# Mutating a nanobody against a Ferroplasma DUF427 protein

The target is a DUF427 domain-containing protein from Ferroplasma sp.

Target sequence: MVHKIDYEKNGHHITVSPLKGRIKITLDGNTLAESTHALELKEDGYEKVYYIPLKDVKAEVIRSGTRTVCHYKGKASYYSMKLNDRIVKDAIWQYSDPSPEFTVLKDYVSFYTKNIDHVEISEE

Starting nanobody, numbered sequentially: QVQLQESGGGLVQPGGSLRLSCAASGDISSINSFGWYRQSPGKQRELVATIDRPPPGVHVYSVKGRFTISRENAKNAWYLQMNSLKPEDTGVYYCHAIDEDWEESWGQGTQVTVSS

The two are predicted to dock like this:
């Protein structure tokens, strides 16, 4: 069971909640991920972000050495994606060492929007 | 190794402004986060402002509306513009960087004193 998060610090607001239904993410006719257990993250200043359990990623991924930090959500690691005959570098991120308030994200990943063609959400 | 050097501190009257600078050298291509912290007398070091690069994009934050962090890419430097300064802003200001291995680097600090 995934608990909702409603976080605020110094006027910066982040919510994380279960996404109802099925999400499917595609690029160039390839299904990158499909899940009924995705999360929806809303953060001030950003477009909505979908987080999908790592186990529900269908794309072939390669661990990357790239690492970044968010003062609110914690430390992020990256995956590159092998697609057809090319590598899409750092296409996927994971808060692999999340801040205590965001531990729900630890086993979830998200995709950069420039690396997806279609996001389909259905109520099934 | 990343080396950080602050400048621009000093004595200023209440209501005045200061611009702090932080110059970075060494292996700077790996820096993902820039920030300013301060330590006021008798208090612990506290965050003042950051420029992070979290996914999905660049995140700029400041805990005080009177303070603005900015970066000058050509000089590998970032700045803290401090306006409408108050006596409680007195302290040692440190610049801070976090690299792609999550290792932190700190400057030596620059003193800011707001006093009439």
């Amino acid at each position: 069971m995934v608990h909702k998060i409603d976080y605020e610090k110094n006027g910066h607001h982040i919510t994380v909640s279960p996404l109802k239904g099925r999400i499917k993410i595609t690029l160039d006719g390839n299904t990158l991920a499909e899940s009924t257990h995705a999360l929806e993250l809303k953060e001030d200043g950003y477009e909505k972000v979908y987080y999908i359990p790592l186990k529900d990623v269908k794309a072939e991924v390669i661990r990357s050495g790239t690492r970044t930090v968010c003062h609110y959500k914690g430390k992020a690691s990256y995956y590159s994606m092998k697609l057809n005959d090319r590598i899409v570098k750092d296409a996927i991120w994971q808060y692999s060492d999340p801040s205590p308030e965001f531990t729900v994200l630890k086993d979830y990943v998200s995709f950069y929007t420039k690396n997806i063609d279609h996001v389909e959400i259905s109520e099934e | 190794q990343v080396q950080l050097q602050e400048s621009g501190g000093g004595l200023v009257q209440p209501g005045g402004s200061l611009r702090l600078s932080c110059a970075a050298s060494g292996d700077i291509s790996s820096i993902n986060s820039f920030g300013w912290y301060r330590q006021s007398p008798g208090k612990q070091r506290e965050l003042v402002a950051t420029i992070d690069r979290p996914p999905p994009g660049v995140h700029v934050y400041s805990v005080k509306g009177r303070f603005t962090i900015s970066r000058e890419n050509a000089k590998n430097a970032w700045y803290l513009q401090m306006n409408s300064l108050k006596p409680e802003d007195t302290g040692v200001y440190y610049c801070h960087a976090i690299d792609e291995d999550w290792e932190e680097s700190w400057g030596q600090g620059t003193q800011v004193t707001v006093s009439s």

All structures and binding effects here are computed rather than measured, so they may be mistaken.

## 1. W102→Q

In the binder's CDR3, W102 rests against target R67, K75 and A76 and hydrogen-bonds to the T68 backbone. Glutamine underperforms the starting design in silico. No reliable binding mode emerges, perhaps because a small amide cannot replace the broad indole surface.

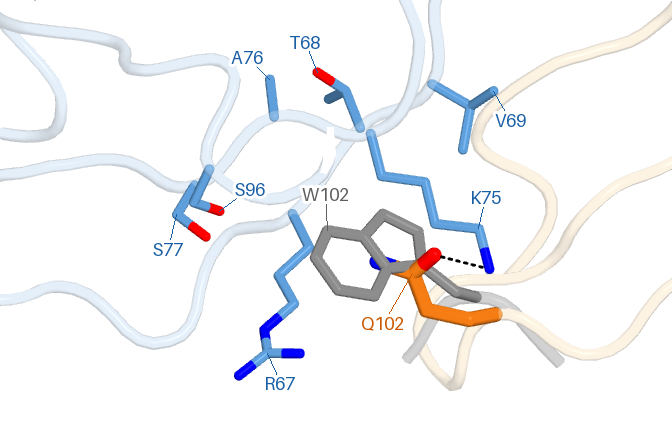
W102→Q near target R67, K75 and A76, with the old side chain gray, the new one orange and target residues blue. Throughout, dashed lines are the polar contacts of just the one model drawn; only those that persist from model to model count as bonds in the text.

## 2. D52→F

D52 in CDR2 touches target H71 and hydrogen-bonds to both its side chain and backbone. In silico, this candidate underperforms the start. Its placement is uncertain, but a bulky ring unable to make those bonds probably suits the site poorly.

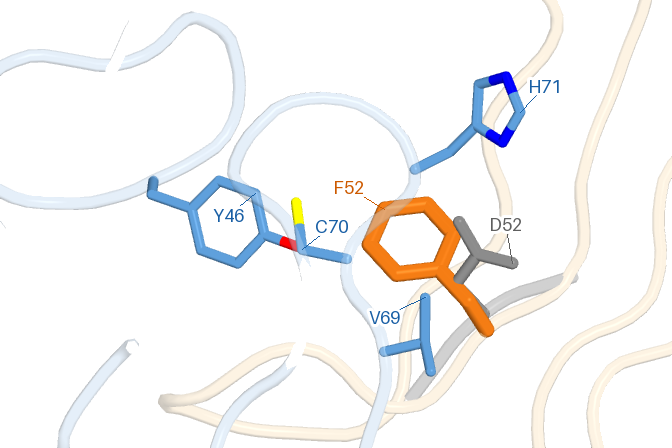
D52→F beside target V69, C70 and H71.

## 3. P56→I + W102→E

P56 in CDR2 contacts target W93 and Y112, while binder W102 covers the target's R67 patch. The pair underperforms the start in silico, with no dependable pose. Losing the indole may be enough, as in candidate 1, so isoleucine cannot be judged.

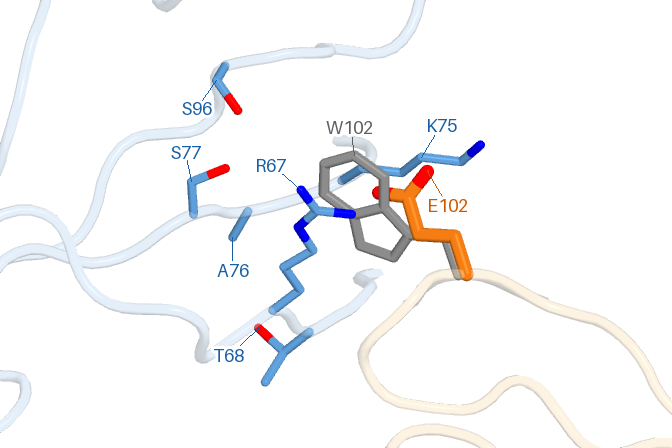
W102→E overlaid on the earlier pose, near target R67 and K75.

## 4. D52→E + G57→D

Binder D52 engages target H71, whereas G57 in CDR2 has no consistent partner. The candidate roughly matches the start in silico and is not kept. E52 touches target C70 and H71 and retains the bond to the H71 backbone, and D57 grazes target Y46. A longer acid seems tolerable at 52.

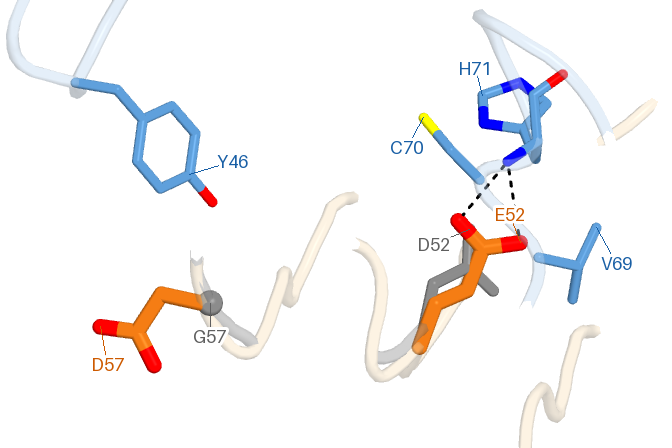
D52→E + G57→D near target Y46, C70 and H71.

## 5. P55→I

P55 in CDR2 nestles among target A76, Y78, W93 and Y95, with its backbone hydrogen-bonded to Y95. Isoleucine underperforms the start in silico and cannot be placed reliably. Hydrophobicity alone seems insufficient: proline's compact ring may both fit the aromatic pocket and shape the loop.

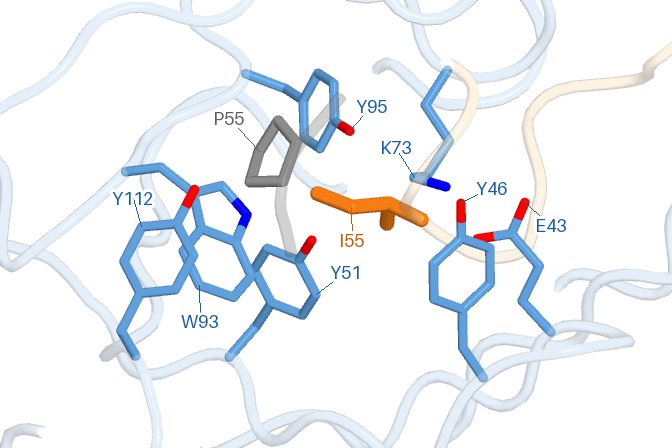
P55→I overlaid on the earlier pose, near target W93, Y95 and Y112.

## 6. R53→D + P55→D

R53 in CDR2 only brushes target T68, V69 and Y78, while binder P55 fills the aromatic pocket. Together the mutations underperform the start in silico, leaving the pose unresolved. Burying a charge at 55 is a plausible cost, though neither change is isolated.

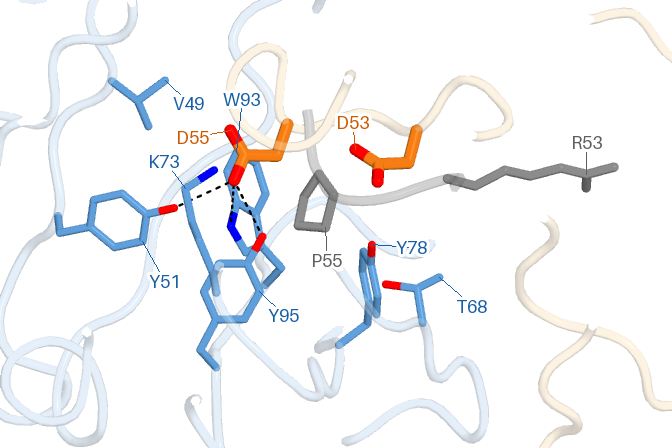
R53→D + P55→D with target T68, Y78, W93 and Y95.

## 7. P55→M + H59→Y

The pocket proline changes along with CDR2's H59, which leans on target Y46. This combination underperforms the start in silico. There are no trustworthy contacts to inspect, but three different replacements now point toward a need for proline at 55.

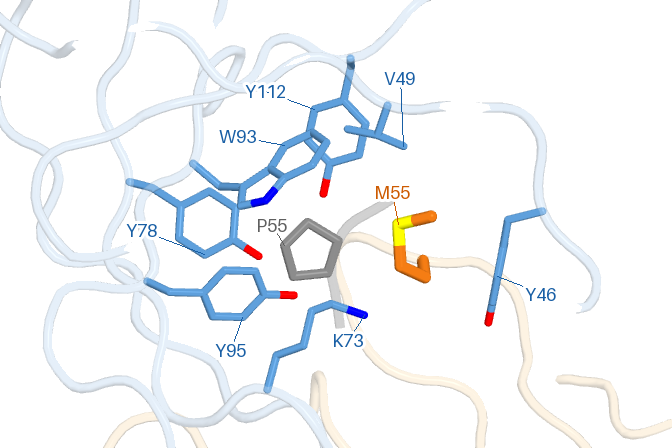
P55→M among target Y78, W93 and Y95.

## 8. P54→S

P54 in CDR2 lies against target C70. Serine outperforms the start in silico, giving a new best design so far. The C70 contact survives, binder Y61 reaches target H12, and binder P56 leaves target Y112. Removing one of three consecutive prolines may let the loop settle more comfortably.

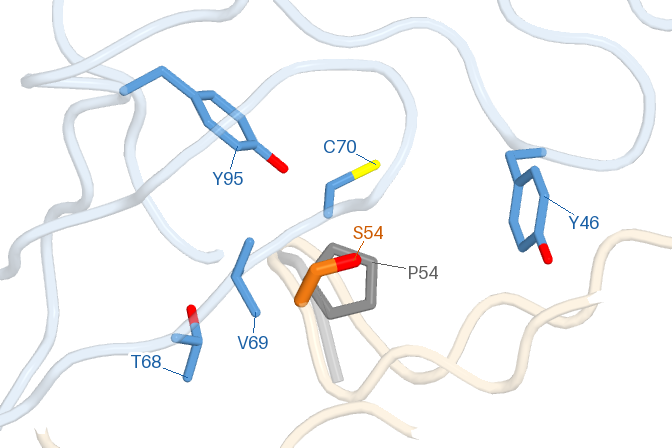
P54→S beside target V69 and C70.

## 9. D52→F + H59→V

With S54 carried forward, binder D52 contacts target C70 and bonds to H71, and binder H59 meets target Y46. The candidate underperforms the best design so far by a wide margin in silico. No clear pose results. Phenylalanine already hurt alone, so it probably contributes, while valine's share is unknown.

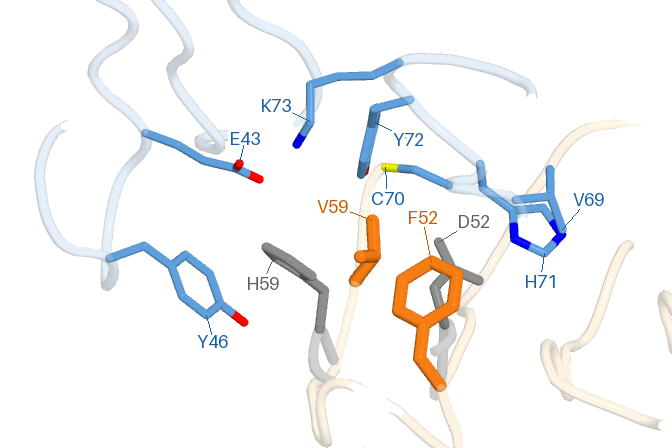
D52→F + H59→V overlaid on the earlier pose, near target Y46, C70 and H71.

## 10. P56→E + E100→S

Binder P56 now touches target W93, and E100 in CDR3 skims target R67. In silico the pair outperforms candidate 8, and both mutations are kept.

E56 forms a salt bridge with target K73, contacts Y46 and Y95, and hydrogen-bonds to Y95. These gains probably outweigh repulsion from nearby target E43. Binder S54 also gains a hydrogen bond to the target's V69 backbone, and the backbones of binder P55 and V58 bond to target Y112 and Y46, although some earlier bonds disappear. The contacts favor E56 as the explanation, but S100 could contribute too.

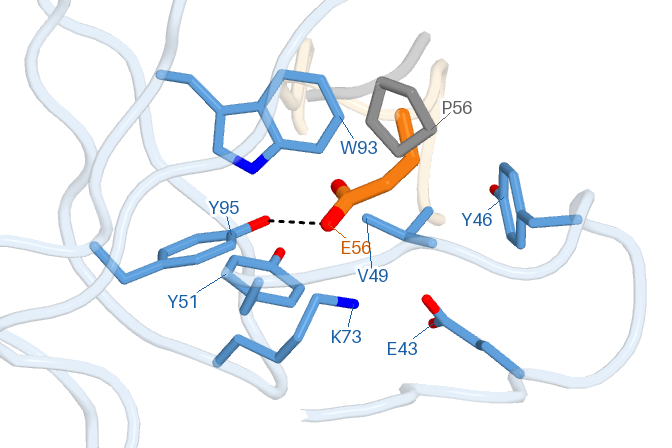
P56→E among target E43, Y46, K73 and Y95.

## 11. D52→S + S54→T

Binder D52 and S54 both touch target C70, and they bond to the backbones of H71 and V69, respectively. The double mutant greatly underperforms candidate 10 in silico. S52 merely grazes target V69, and T54 keeps only the C70 contact. Losing both hydrogen bonds likely loosens CDR2's hold.

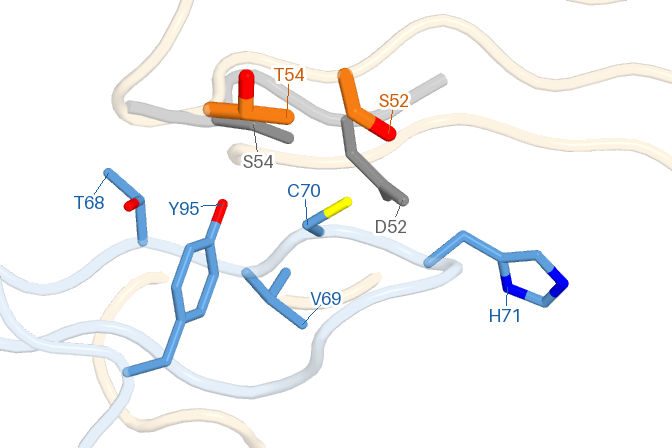
D52→S + S54→T along target V69, C70 and H71.

## 12. E56→P + W102→Y

Binder E56 pairs with target K73, and binder W102 covers target R67 and K75 through S77. Against candidate 10, this one underperforms in silico. P56 meets target V49, W93 and Y112, while Y102 bonds to the target backbone at T68 and A76. The salt bridge and the hydrogen bonds from binder S54, P55 and V58 vanish, and new bonds to target H71 apparently do not compensate.

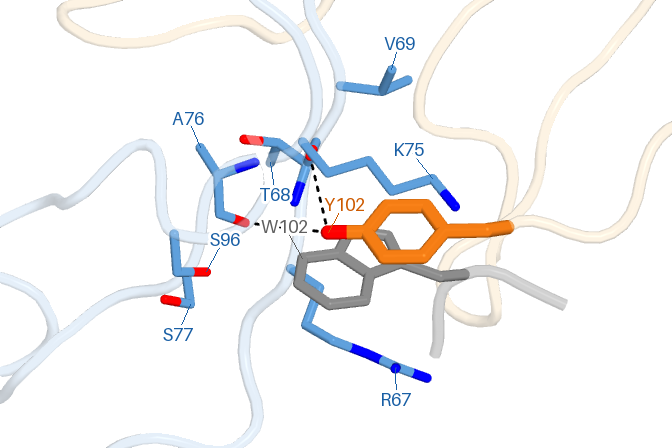
W102→Y near target R67, T68 and A76.

## 13. D52→F + V58→L

Binder D52 bonds to the target's H71 backbone, and CDR2's V58 uses its own backbone to bond to target Y46. The result underperforms candidate 10 heavily in silico. L58 preserves its bond, but F52 lies against target C70, H71 and Y72 without one. Binder S54 loses its bond to target V69, and binder H59 leaves target E43, suggesting that the ring displaces the loop.

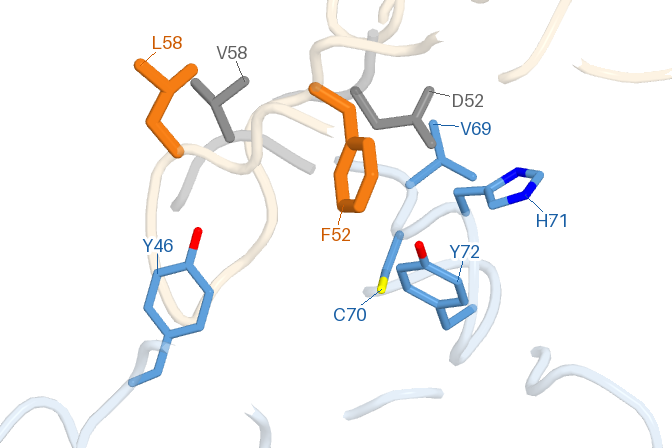
D52→F + V58→L with target Y46, H71 and Y72.

## 14. R53→E + E103→R

Binder R53 sits at the fringe of target T68 and V69, and E103 in CDR3 has no lasting target contact. These charge swaps outperform candidate 10 in silico and become the best design so far. Neither new residue gains contacts, though binder S100 forms a backbone-to-backbone hydrogen bond with target R67. Direct contacts do not explain the gain, which may reflect loop shape or longer-range electrostatics.

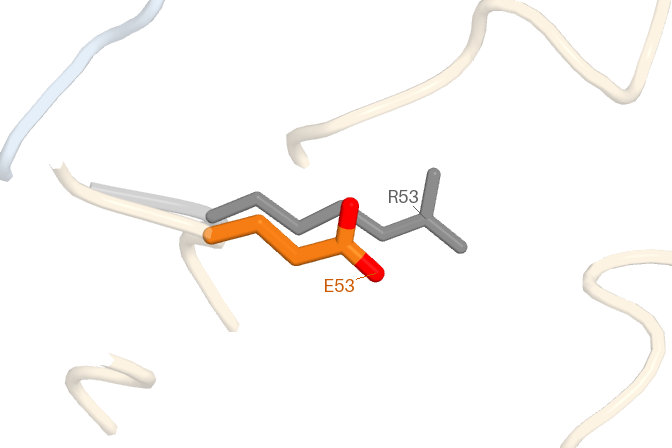
R53→E, with no target residue near enough to draw.

## 15. W102→Y

Binder W102 still lies across target R67, K75 and A76 and bonds to the T68 backbone. Tyrosine alone sharply underperforms candidate 14 in silico. It touches target R67, V69 and K75 and bonds to the A76 backbone instead. Binder S100 loses its bond to target R67, and binder T50 leaves target H71. The indole's size and hydrogen-bond geometry seem to matter beyond aromaticity.

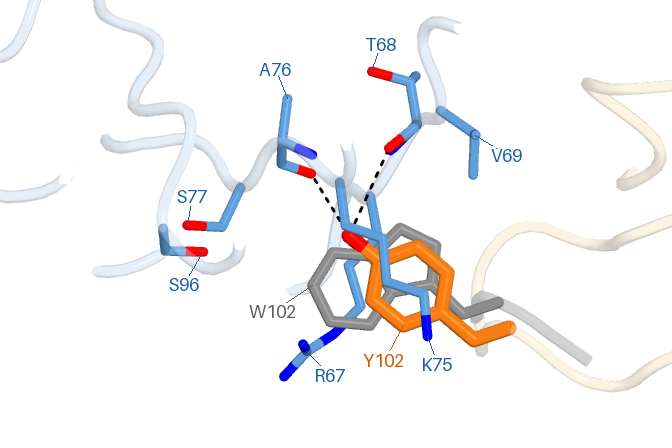
W102→Y beside target R67, V69, K75 and A76.

## 16. S54→T + G57→S

Binder S54 bonds to the target's V69 backbone, and binder G57 lightly brushes target Y46. In silico, the pair underperforms candidate 14 by a large margin. S57 contacts Y46, binder E56 shifts from Y46 to target W93, and T54 touches target C70 without the V69 bond. As in candidate 11, threonine's extra methyl may disturb that bond, although it is never tested alone.

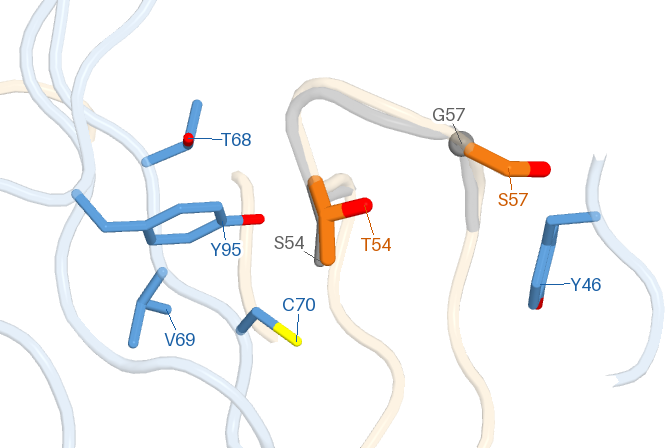
S54→T + G57→S near target Y46, V69 and C70.

## What the predictions favor

Candidate 14 is the best overall and far outperforms the start in silico. It carries R53→E + P54→S + P56→E + E100→S + E103→R.

Final sequence: QVQLQESGGGLVQPGGSLRLSCAASGDISSINSFGWYRQSPGKQRELVATIDESPEGVHVYSVKGRFTISRENAKNAWYLQMNSLKPEDTGVYYCHAIDSDWRESWGQGTQVTVSS

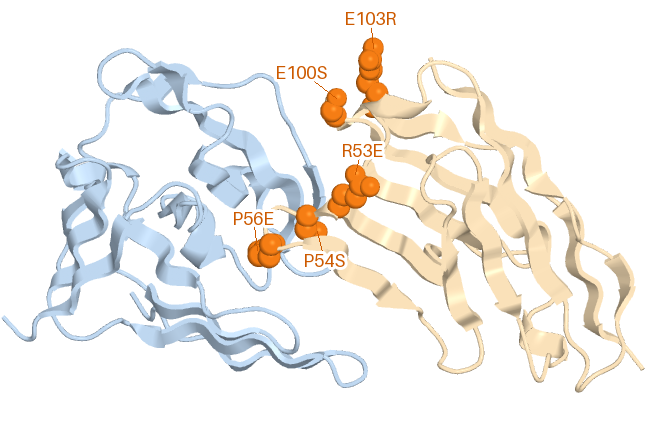
The final complex, with the target pale blue, the binder pale orange and the mutated side chains as orange spheres.

The predictions favor a binder that hydrogen-bonds along the target backbone from R67 to H71, here through binder N32, D52, S54, S100 and W102. They prefer an acid at 52, serine at 54 and tryptophan at 102. Alongside these, binder P55 fills the aromatic pocket, E56 reaches target K73 and Y95, and binder H59 engages target E43 and Y46. The charge swaps at 53 and 103 are supported only as a pair.

The changes to avoid are phenylalanine at 52 and replacing P55 or W102, even with something as similar as tyrosine for tryptophan. Threonine at 54 and serine at 52 also look unfavorable, though that evidence comes only from double mutants.